# A helical minibinder for a LytR/AlgR family response regulator

The target is a LytR/AlgR family response regulator transcription factor from Lysinibacillus, possibly a single domain of it: MNIMIVDDEKLAIDVLTIMVKQLAQFQINIKGTFTNSTEALQFLEKEIIDVVFLDIEMIDTHGMQLAKLLLHKQPSLQIIFVTAHTQFAVEAFEVEATDYLLKPVHEKRLIIALTKAQKNGRYGGAEG

The starting design is an 84-residue minibinder: SYEDKIQWLKNLIQSLKDFRPAAKVLIVIYKLLIAANKASANPSAEKLATYKRDLKITKQSLIDSKEFIKLAKAKLKKVKKAAQ

Predicted structure:
């Protein structure tokens, strides 16, 4: 499972990196970590990614807009939001994000989200 | 599928409910970290700004979480009705 992490806080990236690496059952390969939307979008020009972990509130853009741009580039991409904000949760449901994780991230919730992403990715990320 | 949407919303509602007590603990922790930084022999302006920002976000998310639990429950009810 090839993942990338997008969050404008380096510590948040590091915490999530440690957590996902402990989950051997998913065979995680972290292809890239980015603190800005431009680098994340450019990376998808060159790489196929299965899952993106995406913070919603970033200095340079809103993660909802970034999620839509990433999906335009790779429609099969699984979007998992990871955020301290609660107010975007219903919007994340409406754009059919794979999951919405509240910081601090709990391991059991992360496993549920990655299980959904793995299931969806095996069939090319088809709807429903 | 409607079943997947129902489970998505159930998981969200539970995460919002679990967030509330965790957020209350974090607010106390951030207030303590701010006080400790101000009392330190070597205060850090960068750490202080980070703690104050995270405290503000956590407080607002705690307030918003009650509203978003209600909204998520209402959405779940609509999705369940549509699935019949």
């Amino acid at each position: 499972m090839n993942i990338m992490i997008v969050d404008d806080e380096k510590l948040a990236i590091d915490v999530l990196t440690i957590m996902v690496k402990q989950l051997a059952q998913f065979q995680i390969n972290i292809k890239g970590t980015f603190t800005n939307s431009t680098e994340a979008l450019q990376f998808l020009e060159k790489e196929i990614i299965d899952v993106v972990f995406l913070d919603i509130e970033m200095i340079d853009t809103h993660g909802m807009q970034l999620a839509k741009l990433l999906l335009h580039k790779q429609p099969s991409l699984q979007i998992i939001f990871v955020t301290a904000h609660t107010q975007f949760a219903v919007e994340a449901f409406e754009v059919e994000a794979t999951d919405y994780l509240l910081k601090p991230v709990h391991e059991k919730r992360l496993i549920i989200a990655l299980t959904k992403a793995q299931k969806n990715g095996r069939y090319g990320g088809a709807e429903g | 599928s409607y079943e997947d949407k129902i489970q998505w919303l159930k998981n969200l509602i539970q995460s919002l409910k679990d967030f509330r007590p965790a957020a209350k603990v974090l607010i106390v922790i951030y207030k303590l970290l701010i006080a400790a930084n101000k009392a330190s022999a070597n205060p850090s302006a960068e750490k202080l700004a980070t703690y104050k920002r995270d405290l503000k976000i956590t407080k607002q998310s705690l307030i918003d979480s009650k509203e978003f639990i209600k909204l998520a429950k209402a959405k779940l009810k609509k999705v369940k009705k549509a699935a019949q």

The site centres on the target's A84–Q87 loop, the helix bearing A89, V90 and F93, and the strand bearing D99, Y100 and L102, with charged residues around the edge. The binder covers it with helices 1 and 2. Nothing here rests on measurement: every structure and every effect on binding is predicted. Each trial makes one swap in the parent, the best design so far, and is compared with it.

## The rim of the interface

Trial 1 makes D4R near the start of binder helix 1, where the aspartate has no steady contact with the target. Predicted binding is much weaker, and the swap is dropped. The arginine variant cannot be placed reliably on the target. The charge is reversed, but the contacts do not explain the loss.

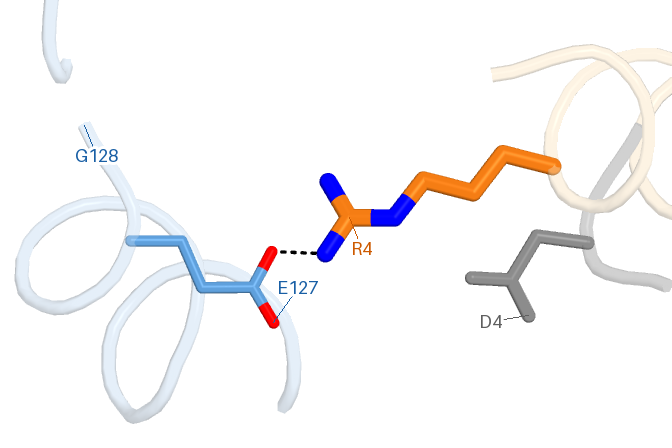
D4R near target E127 and G128, with the old side chain in gray, the new one in orange and target residues in blue. The close-ups each come from a single predicted structure, whose polar contacts are dashed; only those that persist from model to model count as bonds in the text.

In trial 2, R53Q replaces a helix 2 arginine that forms a salt bridge with target E9. Predicted affinity is lower, so R53 stays. No dependable binding geometry emerges. Glutamine is shorter and neutral, and losing the charge pair is the likely cost.

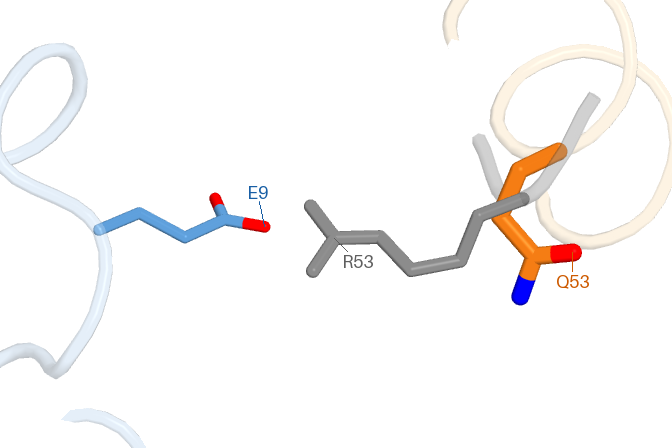
R53Q beside target E9.

Trial 3, N11D, changes a helix 1 asparagine that only grazes target R109 and I112. The variant is expected to be a stronger binder and becomes the parent. D11 forms a salt bridge with target K116. Aspartate is nearly the same shape as asparagine, so it probably adds attraction to this basic patch without demanding more room.

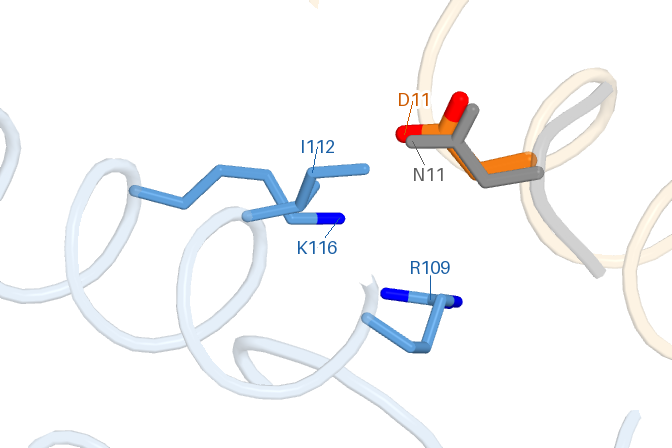
N11D with target R109, I112 and K116.

Farther along helix 1, L26 rests against target P104, and trial 4 makes L26D. Predicted affinity is much lower, and the leucine is retained. The position of the binder becomes uncertain. A carboxylate is costly to shield from water, and a nonpolar proline ring presumably offers it little in return.

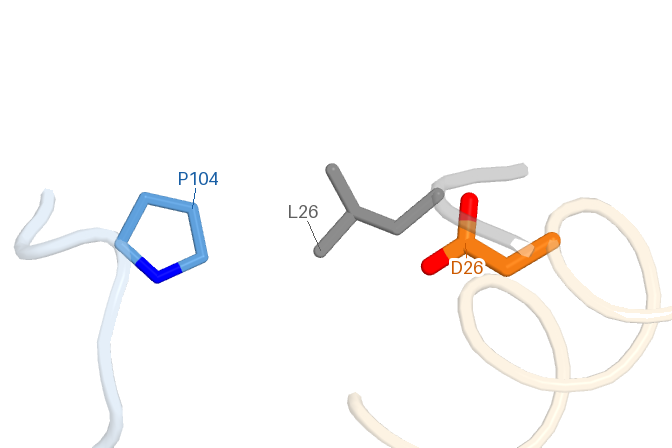
L26D next to target P104.

## The A84–Q87 loop and the F93 patch

Trial 5 makes S61N in helix 2. The serine hydrogen-bonds to the backbone of target A84 and sits against T86, to which its own backbone also bonds. Predicted binding is much weaker, and S61 stays. The asparagine bonds to the backbone of A84 and T86, but the bond from the binder's backbone is gone. The larger side chain may disturb a close fit between helix and loop.

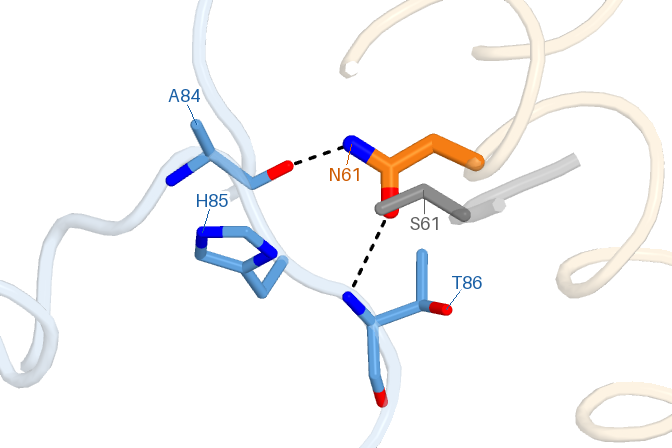
S61N against target A84, H85 and T86.

L9F, in trial 6, enlarges a helix 1 leucine that lies on target F93. This design is expected to be a weaker binder and is set aside. F9 still meets F93, but binder W8 loses its packing with T98 and D99, S61 loses its backbone bond to T86, and D11 comes near the like-charged target D99. The ring seems to shift the binder out of its seat.

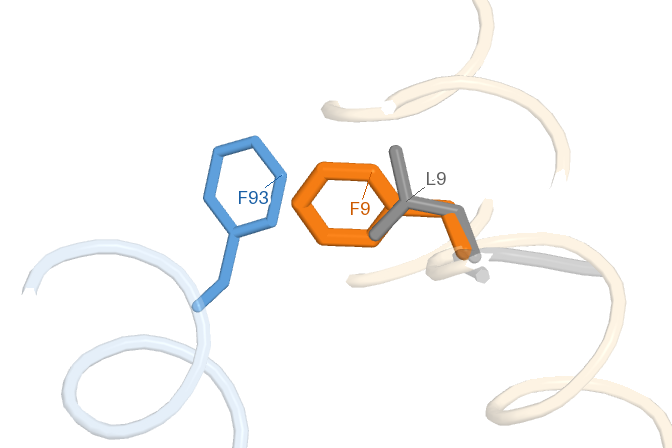
L9F beside target F93.

Trial 7 tests F68L in helix 2, where the phenylalanine leans on target Q87. Predicted affinity is about the same, and the parent keeps F68. The leucine touches T86 instead, which suggests that the aromatic ring offers little that a smaller nonpolar group cannot.

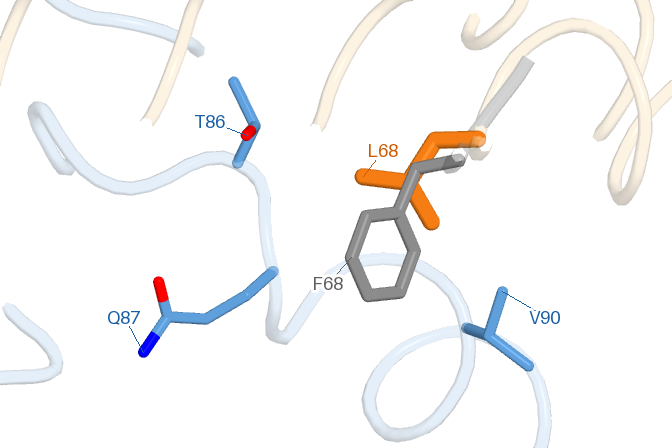
F68L with target T86, Q87 and V90.

In trial 8, D64N removes the charge from a helix 2 residue in only faint contact with target T86 and Q87. Predicted binding is stronger, and N64 joins D11 in the parent. The asparagine touches these residues just as lightly, so contacts do not account for the gain. A neutral amide may be easier to hold beside this loop than a carboxylate.

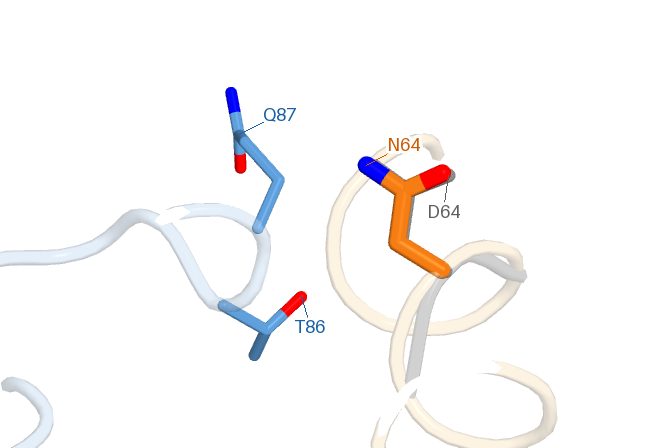
D64N near target T86 and Q87.

Trial 9 makes F68W, replacing a ring that in this parent touches both target Q87 and V90. Predicted affinity is much lower, and the swap is discarded. The tryptophan also reaches T86, and binder V79 meets F93. However, the R53–E9 salt bridge breaks, I57 leaves A84 and S61 no longer nestles against T86. The extra bulk probably tilts helix 2, trading established contacts for poorer ones.

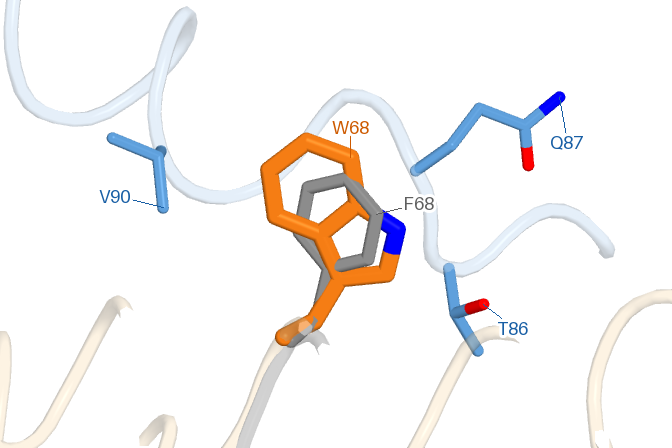
F68W with target T86, Q87 and V90.

## The central face and the basic patch

Binder L12, in helix 1, makes a hydrophobic contact with target A89, and trial 10 introduces L12N. The result is expected to be a much weaker binder, so L12 remains. Its arrangement on the target is unresolved. Asparagine likely gives up nonpolar packing while bringing an amide to a methyl group that cannot hydrogen-bond with it.

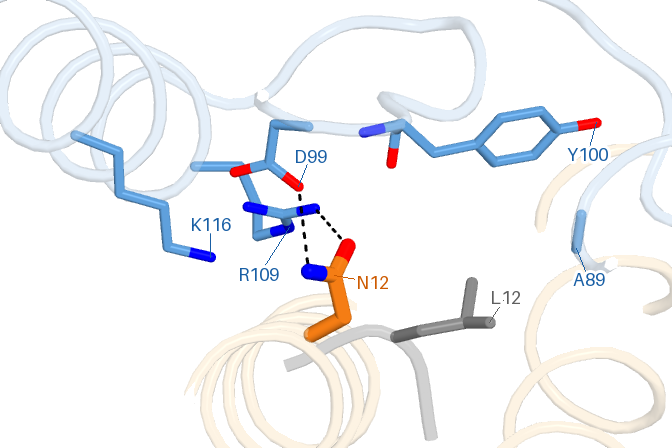
L12N among target A89, D99, Y100, R109 and K116.

Trial 11, S61Q, returns to the serine bonded to target A84 and T86. Predicted binding is much weaker, and the parent is unchanged. No trustworthy placement is found. With both asparagine and glutamine faring poorly, the limit here appears to be space, since both are capable of hydrogen bonding.

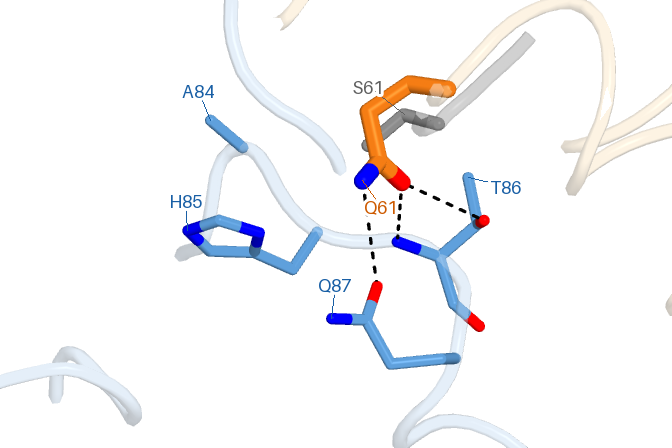
S61Q against the target loop from A84 to Q87.

Trial 12 makes S15Y in helix 1, where the serine hydrogen-bonds to target R109. Predicted affinity is much lower, and S15 is kept. The complex has no well-defined geometry. Tyrosine retains a hydroxyl but carries it at the far end of a large ring, probably too far out to make the same bond.

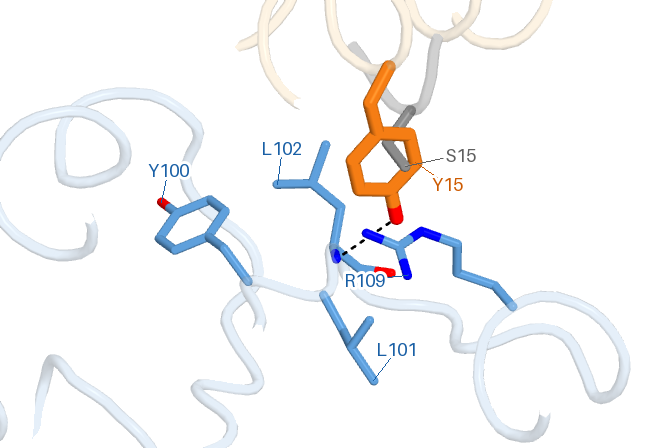
S15Y with target Y100, L101, L102 and R109.

In trial 13, D11Y replaces the aspartate paired with target K116. Predicted binding is much weaker, so D11 stays. The tyrosine lies against I112, but the salt bridge is lost, as is the contact of binder I57 with A84. Together with N11D, this suggests that negative charge is worth more here than added hydrophobic surface.

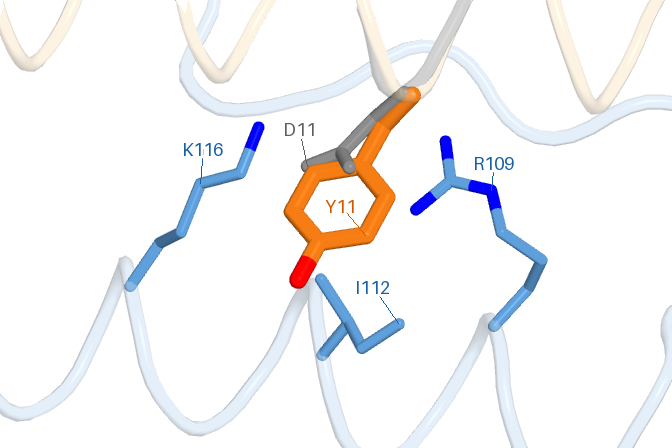
D11Y with target R109, I112 and K116.

Trial 14, L12A, shortens the leucine that covers target A89. The variant is expected to be a weaker binder and is not carried forward. Alanine loses A89 and only brushes R109. Binder S65 gains contact with T86, while W8 loses its packing with T98 and F68 with V90. Position 12 seems to need both reach and nonpolar character: alanine keeps only the latter, and the polar asparagine costs still more.

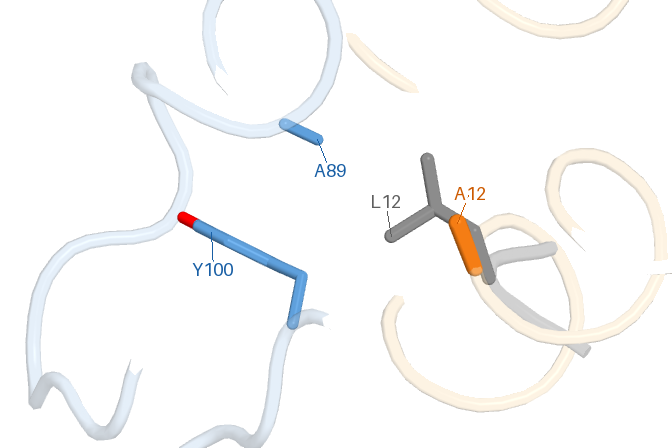
L12A near target A89 and Y100.

## Along helix 2

Trial 15 makes I57Y, at an isoleucine that fits against target A84 and H85. Predicted affinity is much lower, and I57 is retained. Where this variant sits cannot be established. A long, rigid ring may simply not fit where the compact, branched side chain meets the loop.

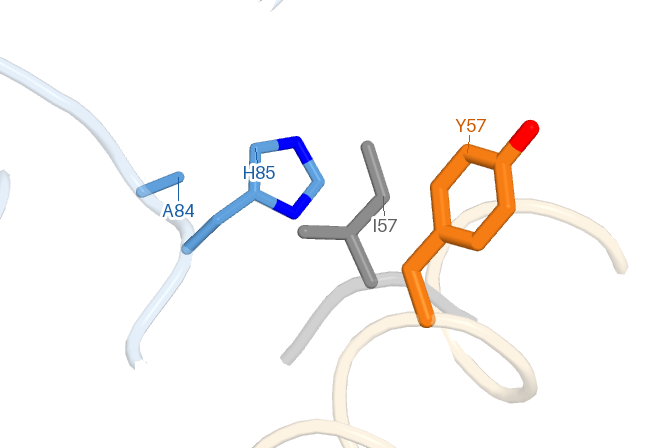
I57Y beside target A84 and H85.

L71Y, in trial 16, replaces a leucine that scarcely reaches target V90. Predicted binding is much weaker, and the swap is dropped. The tyrosine makes fuller contact with V90, and binder F68 gains T86. Meanwhile binder K75 loses its salt bridge with E94, and W8 its packing with T98. As with F68W, a local gain seems to displace contacts elsewhere.

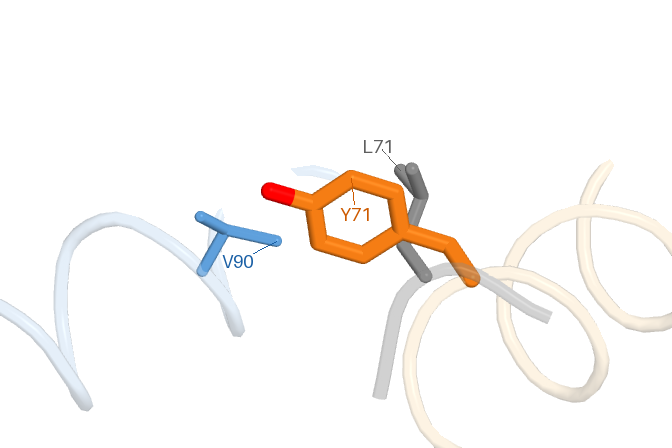
L71Y next to target V90.

Trial 17 makes F68Q, exchanging the ring that touches target Q87 and V90 for an amide. Predicted affinity is higher, and the swap is kept. Q68 stays against Q87 and hydrogen-bonds to the backbone of Q87, A89 and V90. Binder N64 now lies against Q87 and bonds to it, and S65 settles against T86. Where the target's loop enters its helix, backbone groups appear to be open to polar partners, a role that phenylalanine, leucine and tryptophan fill poorly or not at all.

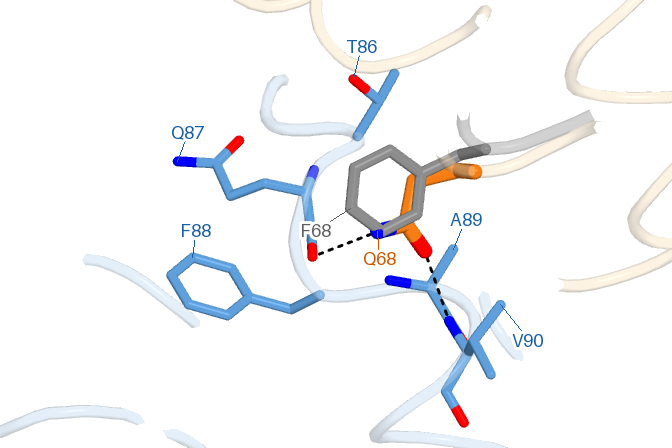
F68Q with the target segment from T86 to V90.

## What the target wants from a binder

The best design carries N11D, D64N and F68Q. Its modelled interface is well defined, and it is expected to be a much stronger binder than the starting design.

Its sequence is: SYEDKIQWLKDLIQSLKDFRPAAKVLIVIYKLLIAANKASANPSAEKLATYKRDLKITKQSLINSKEQIKLAKAKLKKVKKAAQ

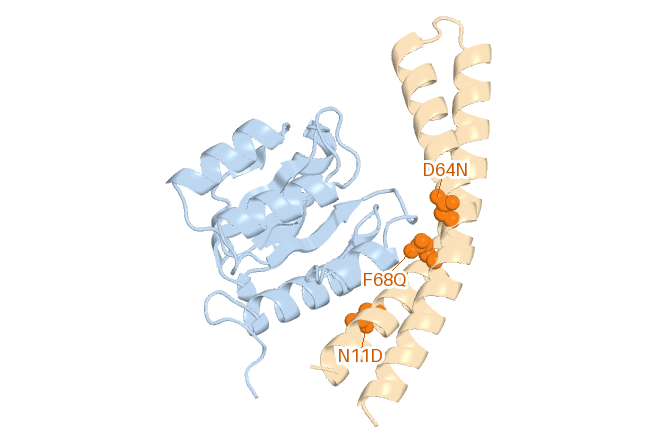
The final complex, with the target in pale blue, the binder in pale orange and the side chains that differ from the start as orange spheres.

On helix 1, the predictions favor a hydrophobic core with polar edges. Leucines suit positions 9 and 12, against target F93 and A89, and leucine is preferred to aspartate at 26. Binder W8 spans A92, F93 and T98–Y100 and bonds to the backbone of A97 and T98, while L16 meets T86 and F19 meets T86 and L102, though these three binder positions are untested. The basic patch is best served by serine at 15 for R109 and aspartate at 11 for K116.

On helix 2, the predictions favor a close, largely polar fit to the target loop: compact isoleucine at 57, small serine at 61, and neutral amides at 64 and 68, the latter reaching the target backbone. Salt bridges from R53 to target E9 and from K75 to E94 flank this stretch.

The predictions argue against arginine at 4, removing the charge at 53, shrinking position 12 or making it polar, and enlarging position 61. Above all, they disfavor added aromatic bulk, which weakens predicted binding at positions 9, 11, 15, 57, 68 and 71, even where the ring gains a contact of its own.